Minibinder side-chain replacements against a Nocardioides DUF3263 protein

A tryptophan, flanked by a second tryptophan and an arginine, marks one end of a helical, arginine-rich site on the DUF3263 domain-containing protein from Nocardioides. A 94-residue minibinder was varied against this site. Every structure and binding effect reported here was a computational prediction, not a measurement.

Target sequence: MDLTEHEQAMLAFERRWWRYGATRASAARQRFALGPGEYGAVINSLVERPEALAHDPVLVRRLRRMRATLRLERSERHAA

Starting binder: MLTEEEEEEEEKAKKTKEDLLDLFPELADEVEDEEVSQQLLRHIIRLIRAENPEETKKAALAGIKFVLEHLDEILGDPAKQIKALKRIRKILAQ

A model of the two together, with the target as the first chain:
């Protein structure tokens, strides 16, 4: 299943959201009308889809690595 | 309410953050070494999380220092190294 234009826009947003506003949450709300929890759930699901990887392999692999690093950081801060 | 000087500092920090968030992920894509890659990604995350000019400046300098210290490990291609150094120089000159 191909990505919709909306889903493609969300991937593009992840490349440069800092250019749209001061915070990721405010930029996502302005652009997609989604709150931080809603946006987080949508983008996390999207990044794991094979269709997203096919659309922008470099970006999606980068995003997956960043998420893995964030999980490690949370684990390390909690264990400390 | 921001003073004229505070507005200037915020603008510089924002531009520095934007420029580095364009550069550092590109570098992370090139890294073969898993440990170096992970550390660079941590610098990216720190920069993303910075909420004020002071935090942004500290995160930026730490990230730039890391990139310079590991440049050969991050970029094997000399042409890419020169391009990255030119971009860093422009960012530091702002």
């Amino acid at each position: 299943m191909d990505l919709t234009e909306h889903e493609q826009a969300m991937l593009a947003f992840e490349r440069r959201w800092w250019r749209y506003g001061a915070t990721r949450a405010s930029a996502a709300r302005q652009r997609f009308a989604l709150g931080p929890g809603e946006y987080g759930a949508v983008i996390n699901s999207l990044v794991e889809r094979p269709e997203a990887l096919a659309h922008d392999p470099v970006l999606v692999r980068r995003l997956r690595r960043m998420r893995a690093t964030l999980r490690l950081e949370r684990s390390e801060r909690h264990a400390a | 309410m921001l003073t004229e000087e505070e507005e200037e500092e915020e603008e510089k920090a924002k531009k520095t953050k934007e420029d580095l968030l364009d550069l550092f992920p590109e570098l992370a894509d090139e890294v073969e070494d898993e440990e170096v890659s992970q550390q660079l990604l941590r610098h990216i995350i720190r920069l993303i999380r910075a909420e004020n000019p002071e935090e942004t400046k500290k995160a930026a300098l730490a990230g730039i220092k890391f990139v310079l210290e590991h440049l050969d490990e991050i970029l094997g291609d000399p042409a890419k190294q020169i391009k990255a150094l030119k971009r860093i120089r422009k960012i530091l000159a702002q």

In the starting model, the binder's first helix lay against target Trp18, Arg19, Arg62 and Arg65. Its second helix met target Trp17 and the stretch from Arg65 to Arg77. Each candidate was made from, and compared with, the best design so far, termed the reference. All replacements were in the binder.

(1) With Glu18Gln/Gln38Val, predicted binding went down. In the reference, binder Glu18 in the first helix lay against target Trp18 and formed a salt bridge with Arg19, while binder Gln38 in the second helix grazed target Thr69 and Leu72. The candidate yielded no reliable bound structure, so the loss could not be traced to either replacement. Both were discarded.

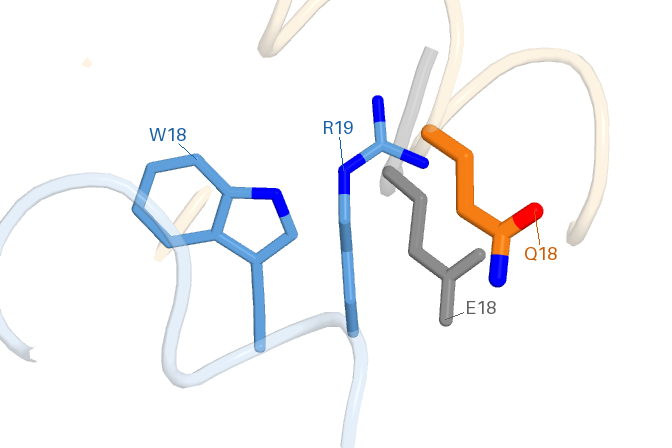
Glu18Gln is shown beside target Trp18 and Arg19, with the old side chain gray, the new one orange and target residues blue. The close-ups each come from a single predicted structure, whose polar contacts are dashed; the text follows the consensus of the predictions, so the two can differ.

(2) For Glu18Ile, predicted binding to the target was higher. Isoleucine gave up the salt bridge but still rested on target Trp18 and Arg19. Elsewhere, the backbone of binder Ala28 lost its hydrogen bond to target Arg65. A nonpolar side chain probably suited the indole ring and the aliphatic part of the arginine well enough to outweigh these losses. This candidate became the reference.

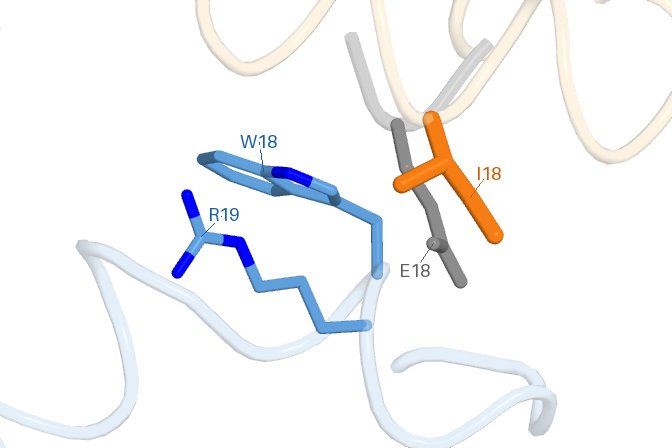
Glu18Ile is shown with target Trp18 and Arg19.

(3) Introduced into the binder, Ile45Val/Ala79Glu gave a predicted affinity that was severely compromised. Binder Ile45 in the second helix had packed against target Thr69 and Leu70, whereas Ala79 in the fourth helix had no persistent target contact. Valine may have left a gap, or glutamate may have disturbed the binder's fold, but no dependable complex was obtained to distinguish these possibilities. The reference was retained.

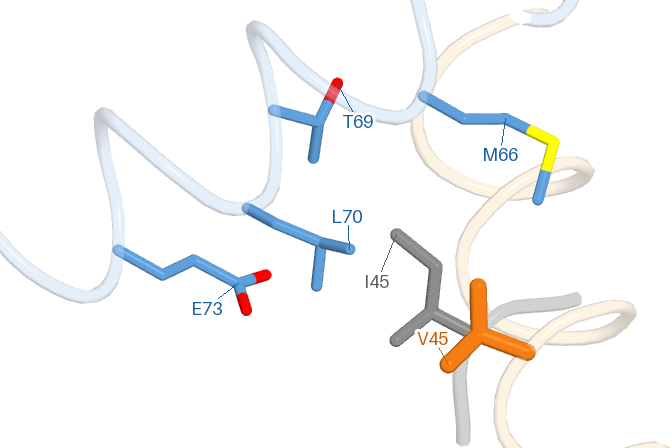
Ile45Val is shown with target Met66, Thr69, Leu70 and Glu73.

(4) Once Gln38Thr was made, the binder was predicted to grip the target more loosely than the reference did. Glutamine had lightly touched target Thr69 and Leu72, and the shorter threonine brushed only Thr69. Reduced reach was a possible cause, although such faint contacts explained little. The replacement was not kept.

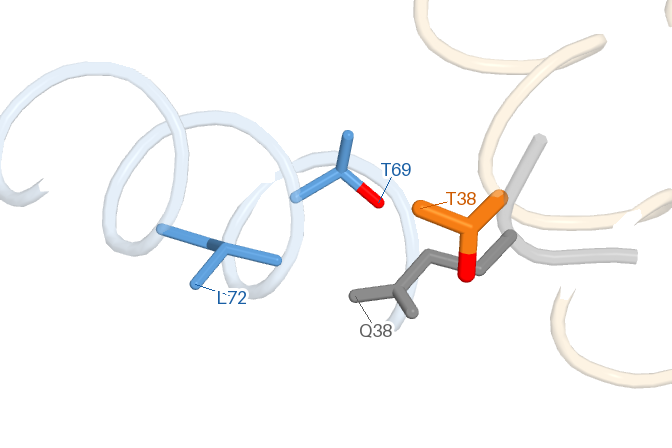
Gln38Thr is shown with target Thr69 and Leu72.

(5) With Leu41Asn/Lys58Ala, predicted binding rose sharply. Binder Leu41 in the second helix had leaned on target Arg65. Asparagine instead packed against target Met66 and Thr69 and hydrogen-bonded to the latter, and binder Ile44 also gained contact with Met66. Binder position 58, in the third helix, had no lasting target contact as lysine or alanine. An amide paired with the threonine offered a plausible explanation, but neither replacement was tested alone. Both entered the reference.

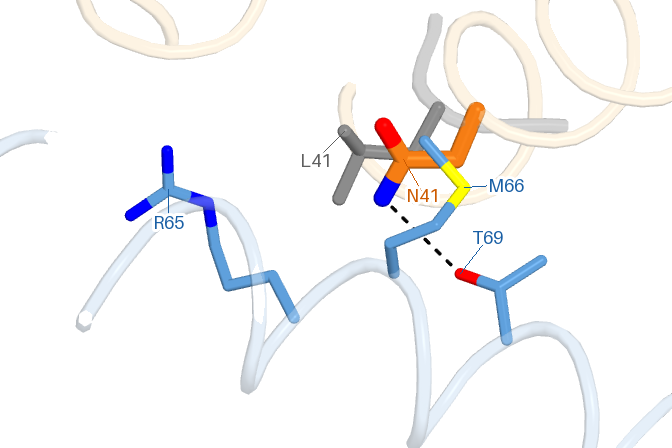
Leu41Asn is shown with target Arg65, Met66 and Thr69.

(6) For Asp29Glu/Ile48Val, modelled binding was much lower. Binder Asp29 in the first helix had formed salt bridges with target Arg62 and Arg65, and binder Ile48 in the second had rested on target Trp17. Both replacements preserved chemical character while changing length, one longer and one shorter. No binding arrangement was predicted with confidence, leaving the cause unresolved, and the pair was dropped.

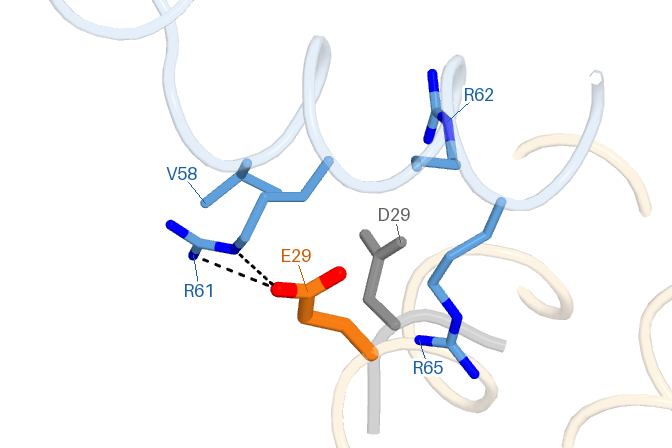
Asp29Glu is shown with target Val58, Arg61, Arg62 and Arg65.

(7) Asp29Glu/Gln38His gave a predicted affinity that was greatly reduced. Binder Glu29 lost both of the aspartate's salt bridges and only skimmed target Val58, Arg62 and Arg65. Binder Gln38 had by now been packing on and hydrogen-bonding to target Thr69, and histidine preserved both interactions while adding contact with Ala68 and Leu72. The contacts therefore pointed to position 29, where the extra methylene may have misplaced the carboxylate, although histidine could not be cleared. The reference stood.

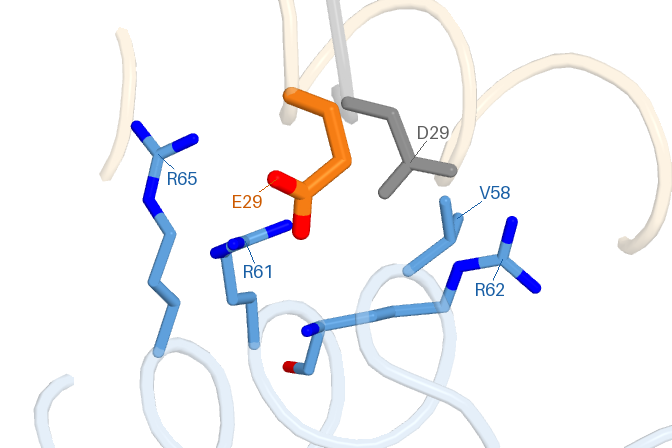
Asp29Glu is shown among target Val58, Arg61, Arg62 and Arg65.

(8) Once Ser37Ala was made, the binder was expected to hold the target more tightly than the reference did. Binder Ser37 in the second helix had made only marginal contact with target Arg65, whereas alanine packed against it. That arginine lost its salt bridge to binder Asp29 but gained one to Glu34, together with hydrogen bonds to the backbone of Ala28 and Val31. Removing the hydroxyl apparently let the arginine settle among these partners. The replacement was carried forward.

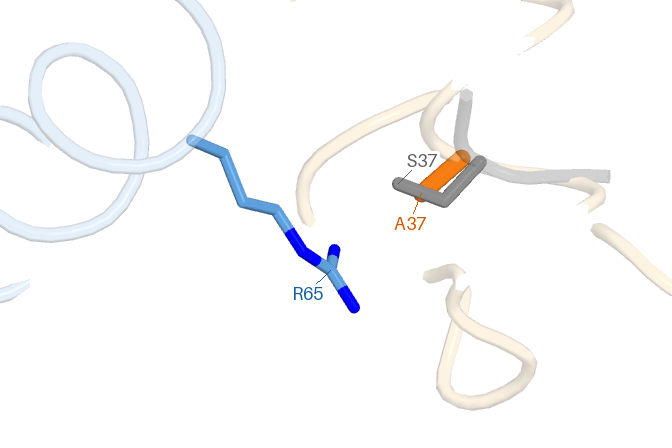
Ser37Ala is shown with target Arg65.

(9) When Gln38Thr was applied to the updated reference, predicted binding fell. Glutamine had packed on target Thr69 and hydrogen-bonded to both its side chain and its backbone, whereas threonine merely grazed Thr69 and Leu72. Target Arg65 also returned to binder Asp29, losing its interactions with Val31, Glu34 and Ala37. Threonine seemed too short to substitute for the long amide, and it was not adopted.

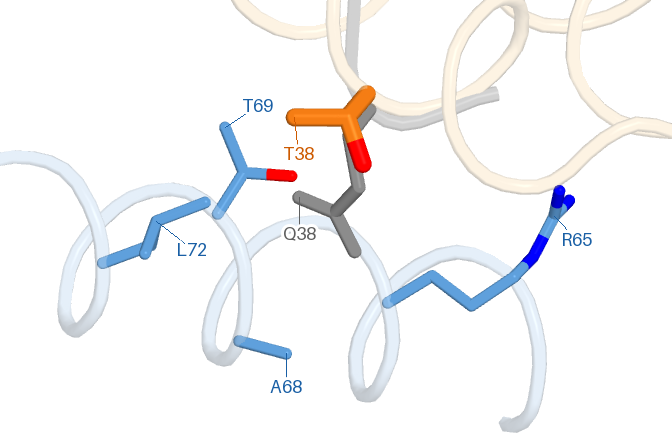
Gln38Thr is shown with target Arg65, Ala68, Thr69 and Leu72.

(10) For Asp29Gly/Ile45Leu, computed binding was far lower. Binder Asp29 had packed against target Val58 and paired with Arg62, while glycine kept only a slight touch on Arg62. Binder Leu45 retained the isoleucine's contacts with target Met66 and Leu70 but lost Thr69. The missing charge, the flexibility of glycine in a helix and the altered branching could each have contributed. Neither replacement was kept.

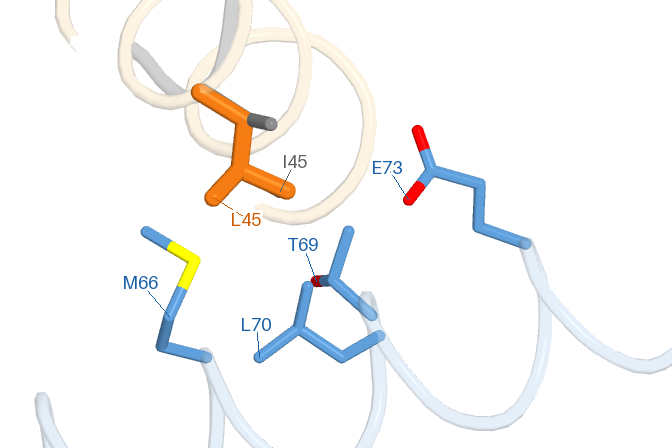
Ile45Leu is shown with target Met66, Thr69, Leu70 and Glu73.

(11) Introduced together, Gln38Asn/Asn41Thr gave a predicted affinity that was weakened. Binder Asn38 hydrogen-bonded to target Arg65 instead of Thr69, and binder Thr41 packed against Arg65, Met66 and Thr69 without the asparagine's hydrogen bond. Binder Ala28 and Val31 lost their backbone bonds to Arg65, and Ile44 lost contact with target Met66. A new salt bridge from binder Arg42 to target Glu73 evidently did not compensate. Leaving Thr69 without either amide partner was a likely cause, and the reference was unchanged.

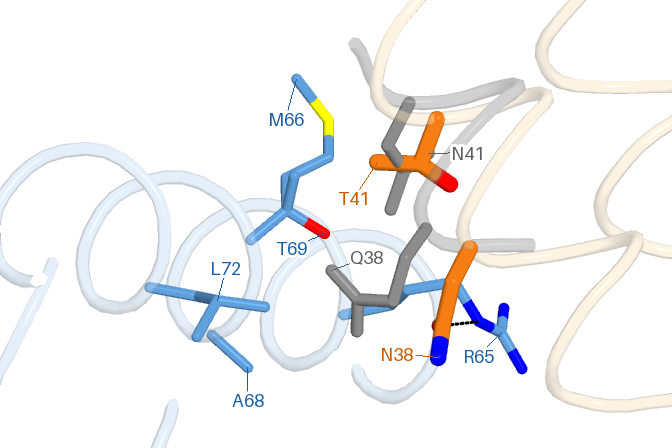
Gln38Asn/Asn41Thr is shown with target Arg65, Met66, Ala68, Thr69 and Leu72.

(12) With Gln38Ala, the binder was predicted to hold the target far more loosely than the reference did. Alanine could form none of the glutamine's side-chain hydrogen bonds and scarcely reached target Thr69. Target Arg65 again shifted to binder Asp29, leaving Ala28, Val31 and Glu34. This suggested that glutamine both engaged Thr69 and indirectly steadied the arrangement around Arg65. The candidate was discarded.

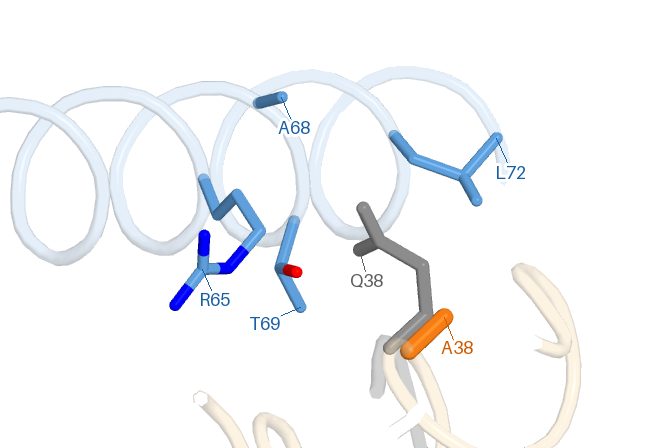
Gln38Ala is shown with target Arg65, Ala68, Thr69 and Leu72.

(13) With Pro25Phe/Gln38Thr, predicted binding went up. Binder Pro25 in the first helix had contacted only target Arg62, whereas phenylalanine spanned Trp18, Arg62 and Met66, all favorable neighbors for an aromatic ring. Binder Thr38 again gave up the hydrogen bonds to target Thr69 and only brushed it and Leu72. Because Gln38Thr alone had been unfavorable on this same reference, the gain was attributed to phenylalanine. Both replacements were carried forward.

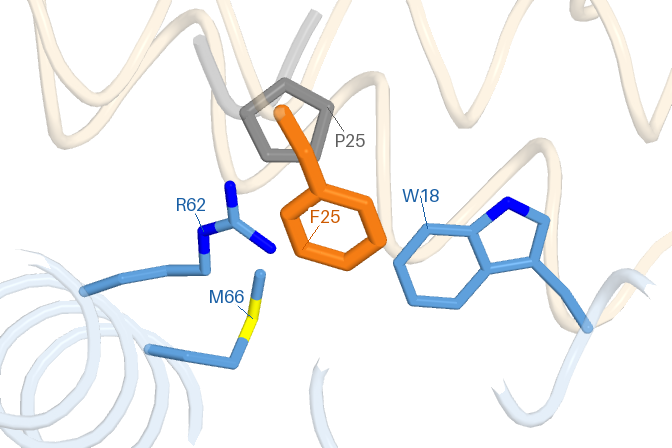
Pro25Phe is shown with target Trp18, Arg62 and Met66.

(14) For Arg42Gln, predicted binding was essentially steady. Binder Arg42 in the second helix had formed a salt bridge with target Glu76, and glutamine replaced this with a glancing contact to Thr69. The ion pair probably contributed little, as is common where water competes for both charges. The reference kept its arginine.

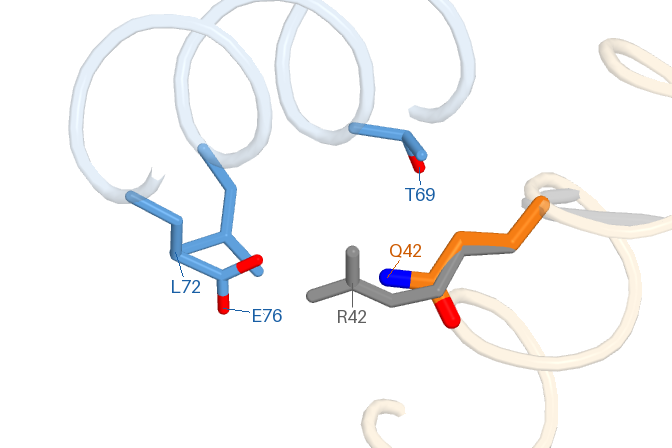
Arg42Gln is shown with target Thr69, Leu72 and Glu76.

(15) Glu26Lys/Ile48Val gave a modelled affinity that was roughly conserved. Binder position 26 in the first helix made only slight contact with target Arg62 with either charge. Binder Val48 still rested on target Trp17, although binder Phe25 lost contact with target Met66. The apparent tolerance of valine added to the suspicion that Asp29Glu had caused the loss in candidate 6, though the references differed. The pair was not adopted.

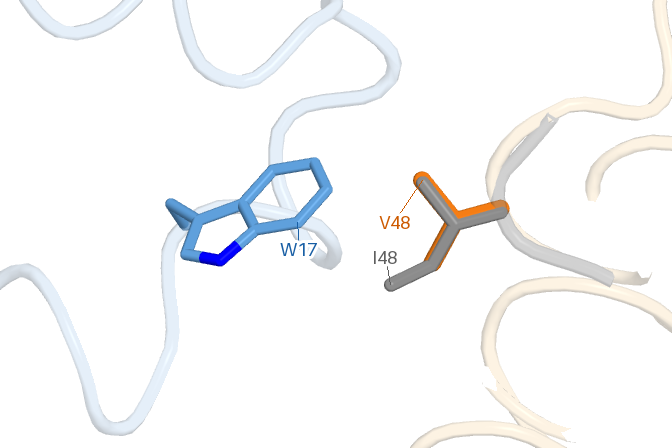
Ile48Val is shown with target Trp17.

(16) Once Leu20Ala/Phe25Leu was made, the predicted grip was looser than that of the reference. Binder Leu25 kept target Trp18 and Arg62 but no longer reached Met66. Binder position 20 in the first helix had no sustained target contact before or after. Loss of the broad aromatic surface was a reasonable explanation, since candidate 15 had tolerated losing the Met66 contact with the ring still present. An effect of Leu20Ala on the fold could not be excluded, and the reference was retained.

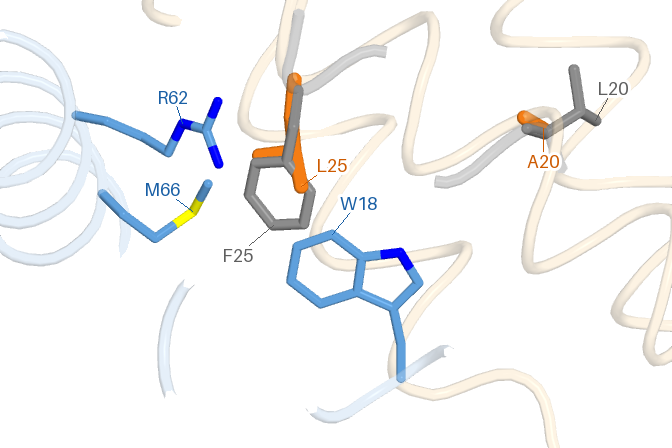
Leu20Ala/Phe25Leu is shown with target Trp18, Arg62 and Met66.

The best design overall was candidate 13, which carried Glu18Ile/Pro25Phe/Ser37Ala/Gln38Thr/Leu41Asn/Lys58Ala. It was predicted to bind far better than the starting binder, and its interface was modelled with confidence.

Final binder: MLTEEEEEEEEKAKKTKIDLLDLFFELADEVEDEEVATQLNRHIIRLIRAENPEETKAAALAGIKFVLEHLDEILGDPAKQIKALKRIRKILAQ

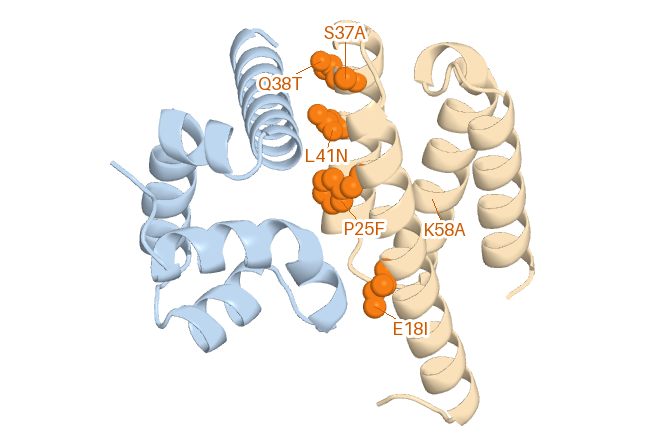
The whole final complex is shown with the target pale blue, the binder pale orange and the side chains that differ from the start as orange spheres.

Taken together, the predictions favored nonpolar cover for target Trp18, supplied by binder Ile18, Leu21 and an aromatic Phe25 that also reached target Arg62 and Met66. Around the target's arginines, they favored a short acid at binder position 29 for Arg62 and a small nonpolar side chain at 37, which let Arg65 meet binder Glu34 and the backbone of Ala28 and Val31. Binder Asp22 paired with target Arg19 but was never varied.

Along the second helix, the predictions favored hydrogen-bonding amides facing target Thr69: Asn41, which arrived together with Lys58Ala, and Gln38. The final design carried Thr38, but glutamine fared better in every direct comparison, and its combination with Phe25 remained untested. Binder Ile44 and Ile45 supplied nonpolar packing on the patch formed by target Met66, Thr69 and Leu70. Isoleucine or valine at 48 served for target Trp17, and the salt bridge from binder Arg42 appeared dispensable.

The predictions argued most directly against shortening binder Gln38 to threonine or alanine. They also cautioned against glutamate or glycine at 29, valine or leucine at 45, threonine at 41 and leucine at 25, although each of these was examined only alongside a second replacement.